# Binder substitutions along a surface loop of Glyatl3

A leucine in a long loop of mouse glycine-N-acyltransferase-like protein 3 (Glyatl3) met the starting minibinder in two ways: its backbone paired with a binder strand, and three aromatic side chains gathered around it. All structures and binding effects described here were predicted, not measured.

Target sequence: MLVLKCSTKLFILENMLKSHFPESLKVYGAVMNINRGNPFQKEVVLDSWPNFKVIITRREREAETDNLDHYTNAYAVFYKDIRAYQQLLEEHDVINWDQVFQIQGLQSELYAASKAVAKARLLDLDINLASFKAVHFSPVSSVPDHSFLTGPTPRLTYLSVSDADLLNRTWSRGGNQQCLRYLANLIACFPSVCVRDEKGNPVSWGITDQFATMCHGYTLPDHRRKGYSRLVALTLARKLQSRGFPSQGNVLDDNLASINLLKSVQAEFLPCRFHRLILTPAAFSRQAHL

Starting binder, 80 residues: SEPVEVYVVLKDPKGKVTEYIFEVSPEMSVREVLEFIAEFLGLDPSKFRLTFDGEPLPLDQPLSDLGIEPGAELRIERKE

Predicted complex (target, then binder):
Amino acid sequence: MLVLKCSTKLFILENMLKSHFPESLKVYGAVMNINRGNPFQKEVVLDSWPNFKVIITRREREAETDNLDHYTNAYAVFYKDIRAYQQLLEEHDVINWDQVFQIQGLQSELYAASKAVAKARLLDLDINLASFKAVHFSPVSSVPDHSFLTGPTPRLTYLSVSDADLLNRTWSRGGNQQCLRYLANLIACFPSVCVRDEKGNPVSWGITDQFATMCHGYTLPDHRRKGYSRLVALTLARKLQSRGFPSQGNVLDDNLASINLLKSVQAEFLPCRFHRLILTPAAFSRQAHL
Amino acid sequence: SEPVEVYVVLKDPKGKVTEYIFEVSPEMSVREVLEFIAEFLGLDPSKFRLTFDGEPLPLDQPLSDLGIEPGAELRIERKE
């Protein structure tokens, strides 16, 4: 086990990860943010350097201050060899298993391998798997064409931290204090796009997470069918591309509105899926029900 | 001072016009406003300029010195 702290090696790693797209995209996004001020206080764990078979990005232990904040306490994984992934996690204290947390990656064996590691370590935890389509926006080489707009002239801005409450209330997996703090931190640290009404209230938005993934796209019901969701998605994608980030996203199979939006902007569906594991120790699950 | 809203007009190569509203501070230099709008829209600011009433705006002057009032219409366009 090696914690890679050298800034020169971390920059080399960022470039090496490009040759492993799309499967490395979550780790790549985390490493890019580590190399650009490290606002989420993350670190890189490897099996070996430079000939690694496994890369895991994790929160620094000192930064893990809330055992229920699985939104922030998320691990991104890329492996060249699934057995090396299992071995690294079985033989070393890479993961803090004594919390609610996430494991994320773009490789199909991630769930089964992570479950096997938990069993080998005799851990009593629940693992919730969600699987998503993975998408990428093609590079934009010309001046934007926003002729699809049919509503009032859009007031384009960034989200502010005070807008996190609205995002928390409108997200199906939100509505709690951990999610509120998480969304506020994403807005404070990473790119966003927002359309506001005349009173300054957000009516359509999208943000970026700690893995440089476009997420939380939403338009208030009364402001739909004006082209704002397309404007937000395209503008955020261009913004990320201008900063050298991949413009990537994830969408559930049953989220037909978002799939149709992505098709309407000709986003490319990647030949892999995004896998998100939420791991809950049994003690925490029983407490949550009380 | 308080931020002001300006209209920003972008014309594509086919002659299609798109309009946006941006909130800017009057103390911002033209350079800062150009960099903000261009970055926000994913344009290379070194390849674009801001014009007002058909005239290029001087990069190193604040908007407040140039008579740019709330609701002013600026054009962001590619340099020659």
């Amino acid at each position: 086990m090696l914690v890679l702290k050298c800034s020169t090696k971390l920059f080399i790693l960022e470039n090496m990860l490009k040759s492993h797209f799309p499967e490395s995209l979550k780790v790549y996004g985390a490493v890019m943010n580590i190399n650009r001020g490290n606002p989420f206080q993350k670190e890189v764990v490897l099996d070996s350097w430079p000939n690694f078979k496994v890369i895991i990005t994790r929160r620094e232990r000192e930064a893990e201050t809330d055992n229920l904040d699985h939104y922030t306490n998320a691990y991104a994984v890329f492996y060249k060899d699934i057995r090396a992934y299992q071995q690294l996690l079985e033989e070393h204290d890479v993961i803090n298993w004594d919390q609610v947390f996430q494991i994320q990656g773009l490789q199909s064996e991630l769930y089964a391998a992570s479950k096997a590691v938990a069993k080998a370590r005799l851990l009593d935890l629940d693992i919730n798997l969600a699987s998503f389509k993975a998408v990428h926006f093609s590079p934009v080489s010309s001046v934007p064409d926003h002729s699809f707009l049919t509503g009032p002239t859009p007031r384009l801005t960034y989200l502010s931290v005070s807008d996190a409450d609205l995002l928390n209330r409108t997200w199906s997996r939100g509505g709690n204090q951990q999610c509120l703090r998480y969304l506020a931190n994403l807005i404070a640290c990473f790119p966003s796009v927002c359309v506001r009404d005349e009173k300054g209230n957000p009516v359509s938005w999208g943000i970026t997470d700690q893995f440089a993934t476009m997420c939380h796209g939403y338009t208030l019901p009364d402001h739909r069918r004006k082209g704002y969701s397309r404007l937000v998605a395209l503008t955020l994608a261009r913004k990320l591309q201008s900063r050298g980030f991949p413009s990537q996203g994830n969408v559930l199979d049953d989220n037909l509105a978002s799939i149709n939006l992505l098709k309407s902007v000709q986003a490319e569906f990647l030949p892999c899926r995004f896998h998100r594991l939420i791991l809950t120790p049994a003690a925490f699950s029983r407490q949550a029900h009380l | 001072s308080e931020p002001v809203e300006v209209y920003v007009v972008l014309k594509d190569p086919k002659g299609k016009v798109t309009e946006y509203i941006f909130e800017v501070s009057p103390e911002m230099s033209v350079r800062e406003v150009l960099e903000f709008i261009a970055e926000f829209l994913g344009l290379d600011p070194s390849k674009f300029r801001l014009t007002f009433d058909g005239e290029p705006l001087p990069l190193d002057q604040p908007l407040s010195d140039l008579g740019i009032e709330p609701g002013a219409e600026l054009r962001i366009e590619r340099k020659e």

That leucine was target Leu156, flanked by binder Tyr20, Phe22 and Phe40. Earlier in the loop, target Val143, Pro144 and Asp145 faced the binder's first strand.

## The first two strands and their turn

The first mutant, with threonine in place of Lys11 and aspartate in place of Lys14, was predicted to bind far more weakly. Lys11 on the first strand had only grazed target Val143, and Lys14 in the turn had no regular partner, yet the mutant could not be placed reliably. The contacts did not explain this, and the starting sequence remained the working design.

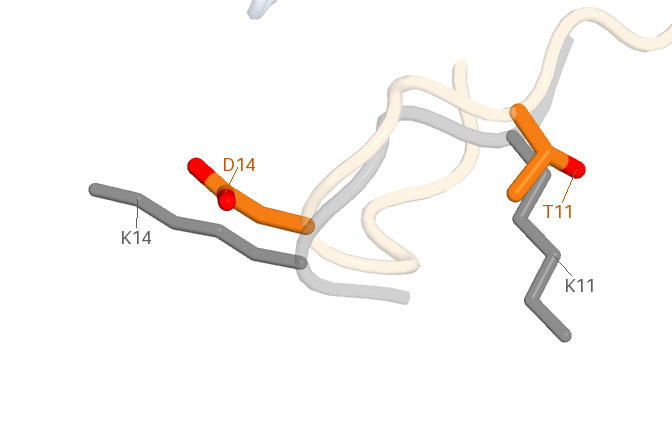
Thr11 and Asp14 (orange) replace lysines (gray), with no target residue (blue in other close-ups) near enough to draw. Throughout, dashed lines are the polar contacts of just the one model drawn; the text counts only contacts that most of the models share.

With tryptophan in place of Glu5, computed binding went down sharply. This first-strand glutamate had formed a salt bridge with target Arg155. A bulky, neutral ring cannot supply that charge pairing, which may be why no dependable binding arrangement emerged.

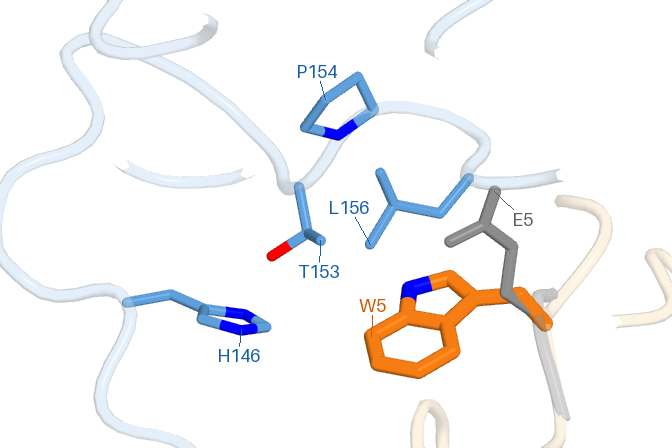
Tryptophan in place of Glu5, with the old binder overlaid on the new pose near target His146, Thr153, Pro154 and Leu156.

Valine in place of Asp12 had a negative predicted effect. It removed a like charge beside target Asp145 and rested against that residue and Val143. However, binder Tyr7, Leu10 and Thr18 lost their respective contacts with target Thr153, Val143 and His146, perhaps outweighing the local relief.

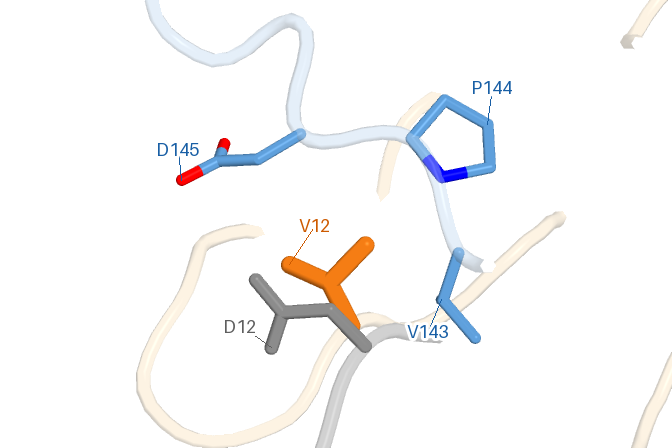
Valine in place of Asp12, beside target Val143, Pro144 and Asp145.

A mutant with threonine in place of Lys11 and arginine in place of Lys16 was predicted to bind more tightly. On the second strand, Lys16 had merely brushed target Ser147, whereas arginine lay against Asp145 and formed a salt bridge with it. Position 11 still only grazed target Val143, so arginine seemed the likelier contributor, though it was never tested alone. Both substitutions entered the working design.

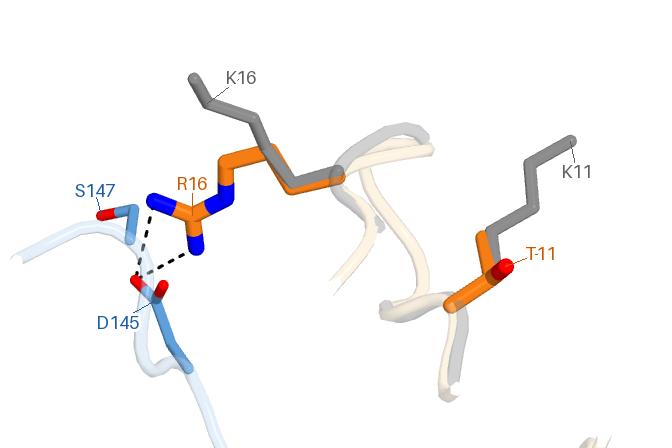
Arg16 and Thr11 in place of lysines, with target Asp145 and Ser147.

## The helix and neighboring strands

Computed binding fell steeply with glutamate in place of Thr18, leucine in place of Phe36 and glutamine in place of Gly42. Thr18 had rested on target His146, helical Phe36 had lightly touched Tyr158, and Gly42, just past the helix, had skimmed Arg238, Lys239 and Ser242. The mutant's placement was uncertain. Losing glycine's backbone freedom or disturbing the His146 contact could have mattered, but the effects were inseparable.

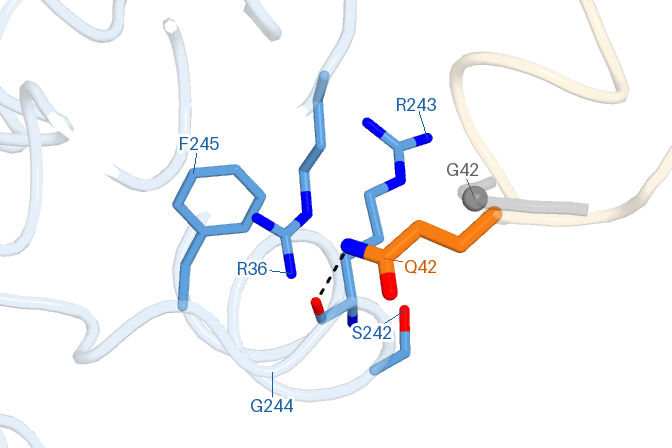
Glutamine in place of Gly42, with the old binder overlaid on the new pose near target Arg36, Ser242, Arg243 and Phe245.

The next mutant had isoleucine in place of Asp12, aspartate in place of Lys14, glutamate in place of Val17 and phenylalanine in place of Leu41, and computed binding went up. Leu41 on the helix had made only glancing contacts, while the larger ring settled against target Pro144, His146 and Leu156. Ile12 met target Asp145 without charge repulsion, and positions 14 and 17 had no lasting partners. Fuller packing and charge relief plausibly helped, although neither was isolated and binder Pro13 and Arg16 lost some packing. All four substitutions were kept, so the working design now held Thr11 and Asp14, the pair that had fared poorly in the starting sequence.

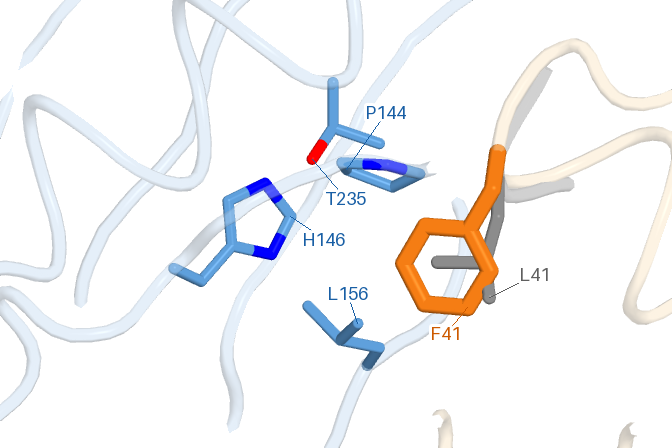
Phenylalanine in place of Leu41, among target Pro144, His146, Leu156 and Thr235.

## The paired strand

Glutamate in place of Ile21 with threonine in place of Phe22 had a strongly negative predicted effect. Ile21 had lain against target Thr153 and Arg155 while its backbone hydrogen-bonded to Pro154 and Leu156, and Phe22 had pressed on Leu156. No convincing complex was found, suggesting that the strand pairing depended on nonpolar support from one or both side chains.

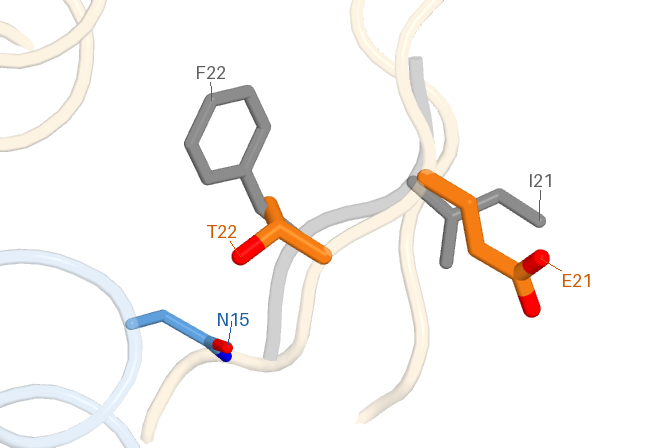
Glu21 and Thr22 in place of isoleucine and phenylalanine, with the old binder overlaid on the new pose near target Asn15.

With threonine in place of Tyr20, the binder was predicted to bind much more weakly. Tyrosine had both packed against and hydrogen-bonded to target His146, whereas threonine reached only Leu156. Binder Glu5, Tyr7 and Ile12 also lost packing, despite new contacts at target Val143 and Lys239. The tyrosine's reach probably helped seat the wider interface.

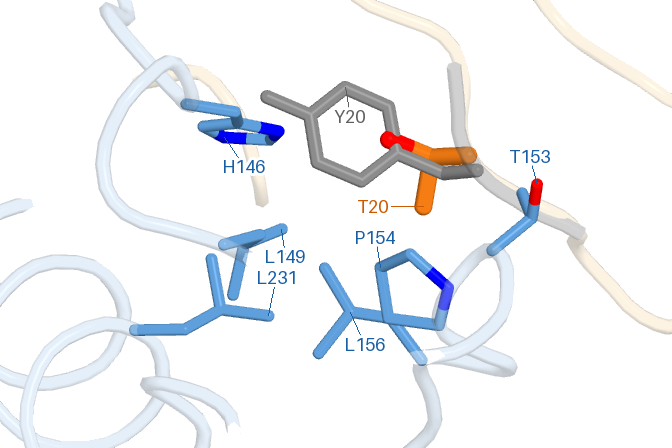
Threonine in place of Tyr20, with target His146, Leu149, Pro154, Leu156 and Leu231.

## Positions facing target Asp145 and Thr153

Leucine in place of Ile12, lysine in place of Glu17 and tyrosine in place of Glu19 left computed binding about level. Leu12 still met target Asp145, position 17 stayed clear, and Tyr19 only skimmed Thr153, where glutamate had packed. Binder Glu39 and Leu43 gained contacts while Tyr20, Phe36 and Phe40 lost some, possibly an even trade. The working design stayed as it was.

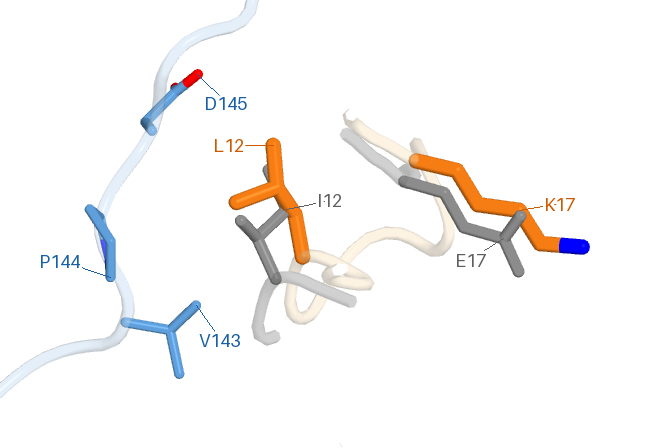
Leu12 and Lys17 in place of isoleucine and glutamate, with target Val143, Pro144 and Asp145.

For valine in place of Ile12 with tyrosine in place of Glu19, the predicted effect was slightly positive. Valine kept the contact with target Asp145, tyrosine grazed Thr153 and Pro154, and binder Glu39 gained packing against target Lys239. These small shifts gave neither substitution clear credit, and both were carried forward. Valine's earlier setback had come against aspartate, in a different sequence background.

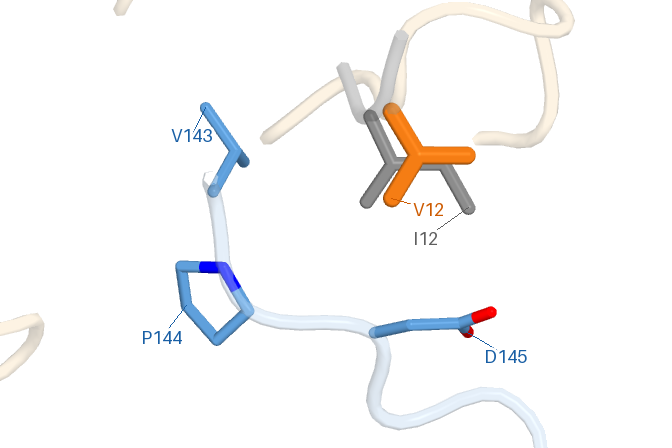
Valine in place of Ile12, beside target Val143, Pro144 and Asp145.

A mutant with leucine in place of Val12, glutamate in place of Tyr19 and leucine in place of Arg78 was predicted to bind more weakly. Leu12 reached target Val143 as well as Asp145, position 19 remained marginal, and position 78 on the fourth strand lost a faint touch on Ser141. Contacts formed around the turn, but binder Tyr20 lost its hydrogen bond to target His146, Leu10 left Pro144 and Glu39 left Lys239. Those losses may have dominated.

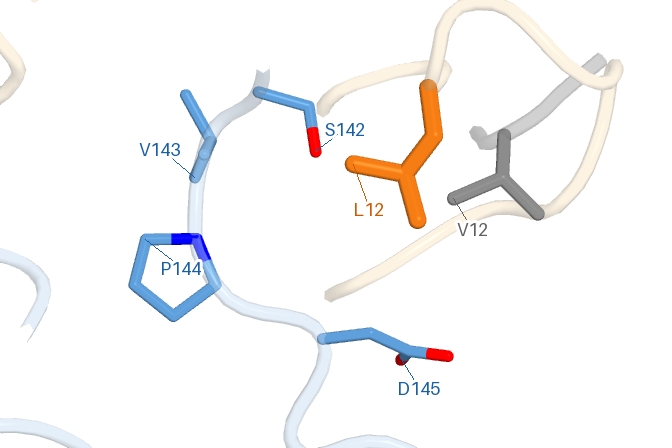
Leucine in place of Val12, beside target Ser142, Val143, Pro144 and Asp145.

## The aromatic center and the rim

Computed binding dropped greatly with histidine in place of Tyr20, asparagine in place of Phe40 and aspartate in place of Gly42. Tyr20 had engaged target His146, Phe40 had covered Leu156, Thr157 and Thr235, and Gly42 had brushed Arg238 and Ser242. The mutant had no well-defined position on the target. Smaller, more polar replacements for the rings likely eroded the packing, though no single substitution could be blamed.

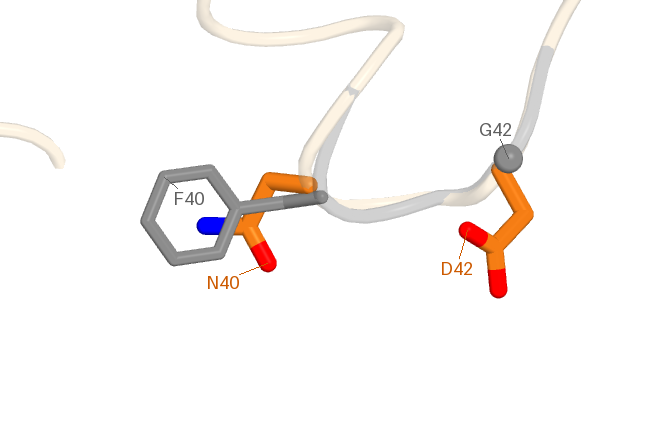
Asn40 and Asp42 in place of phenylalanine and glycine, with the old binder overlaid on the new pose and no target residue close enough to draw.

The predicted effect was roughly neutral for isoleucine in place of Val4, glutamate in place of Tyr19 and threonine in place of Glu73. Positions 4 and 73 had no steady target partners before or after. Glu19 hydrogen-bonded to target Thr153, which tyrosine had only grazed, and other contacts appeared at Ser142 and His146. Binder Phe40 lost target Thr235, however, perhaps offsetting these gains. None of the substitutions was kept.

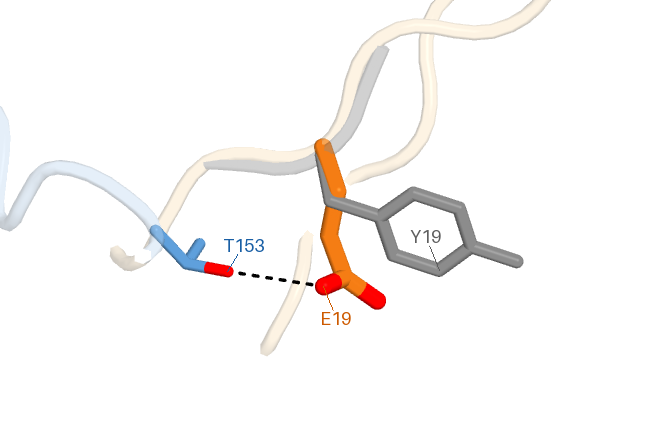
Glutamate in place of Tyr19, beside target Thr153.

With glutamate in place of Tyr19 and tryptophan in place of Met28, computed binding was essentially unchanged. Glu19 packed against target Thr153 and binder Thr18 regained His146, while loop position 28 stayed out of the interface. The added contacts brought no evident benefit, and the mutant was not adopted.

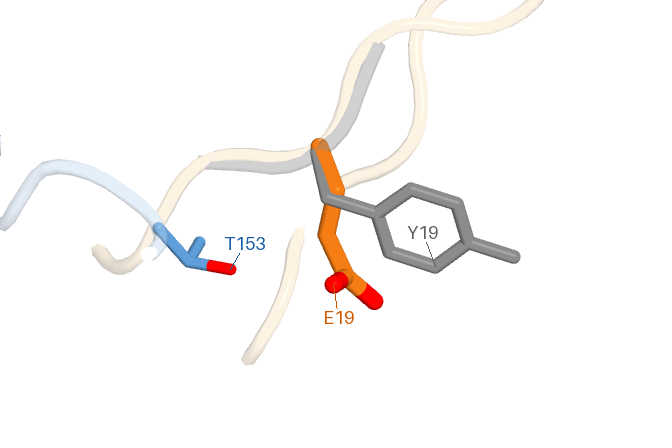
Glutamate in place of Tyr19, shown with target Thr153.

## The whole interface

The best design overall carried Thr11, Val12, Asp14, Arg16, Glu17, Tyr19 and Phe41. Its complex was modelled with confidence, and it was predicted to bind far more tightly than the starting binder.

Final sequence: SEPVEVYVVLTVPDGRETYYIFEVSPEMSVREVLEFIAEFFGLDPSKFRLTFDGEPLPLDQPLSDLGIEPGAELRIERKE

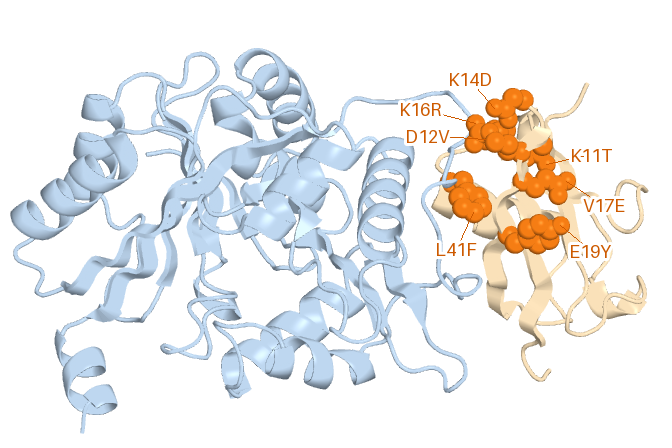
The final complex, with the target pale blue, the binder pale orange and side chains that differ from the start as orange spheres.

The predictions favored a binder strand paired with target Pro154 and Leu156, carrying nonpolar Ile21 and Phe22, with Tyr20 hydrogen-bonded to target His146. They also favored designs with aromatic rings at helix positions 40 and 41, around target Leu156. At the edges, the preferred charges were complementary: binder Glu5 facing target Arg155, and binder Arg16 facing target Asp145.

A branched nonpolar residue at binder position 12 was favored only alongside other substitutions, and position 19 tolerated glutamate or tyrosine. The predictions argued against tryptophan at position 5, threonine at 20, and combinations that put polar side chains at 21, 22 or 40. Both mutants that replaced Gly42 also fared poorly, though each carried other substitutions, so glycine remained the cautious choice there.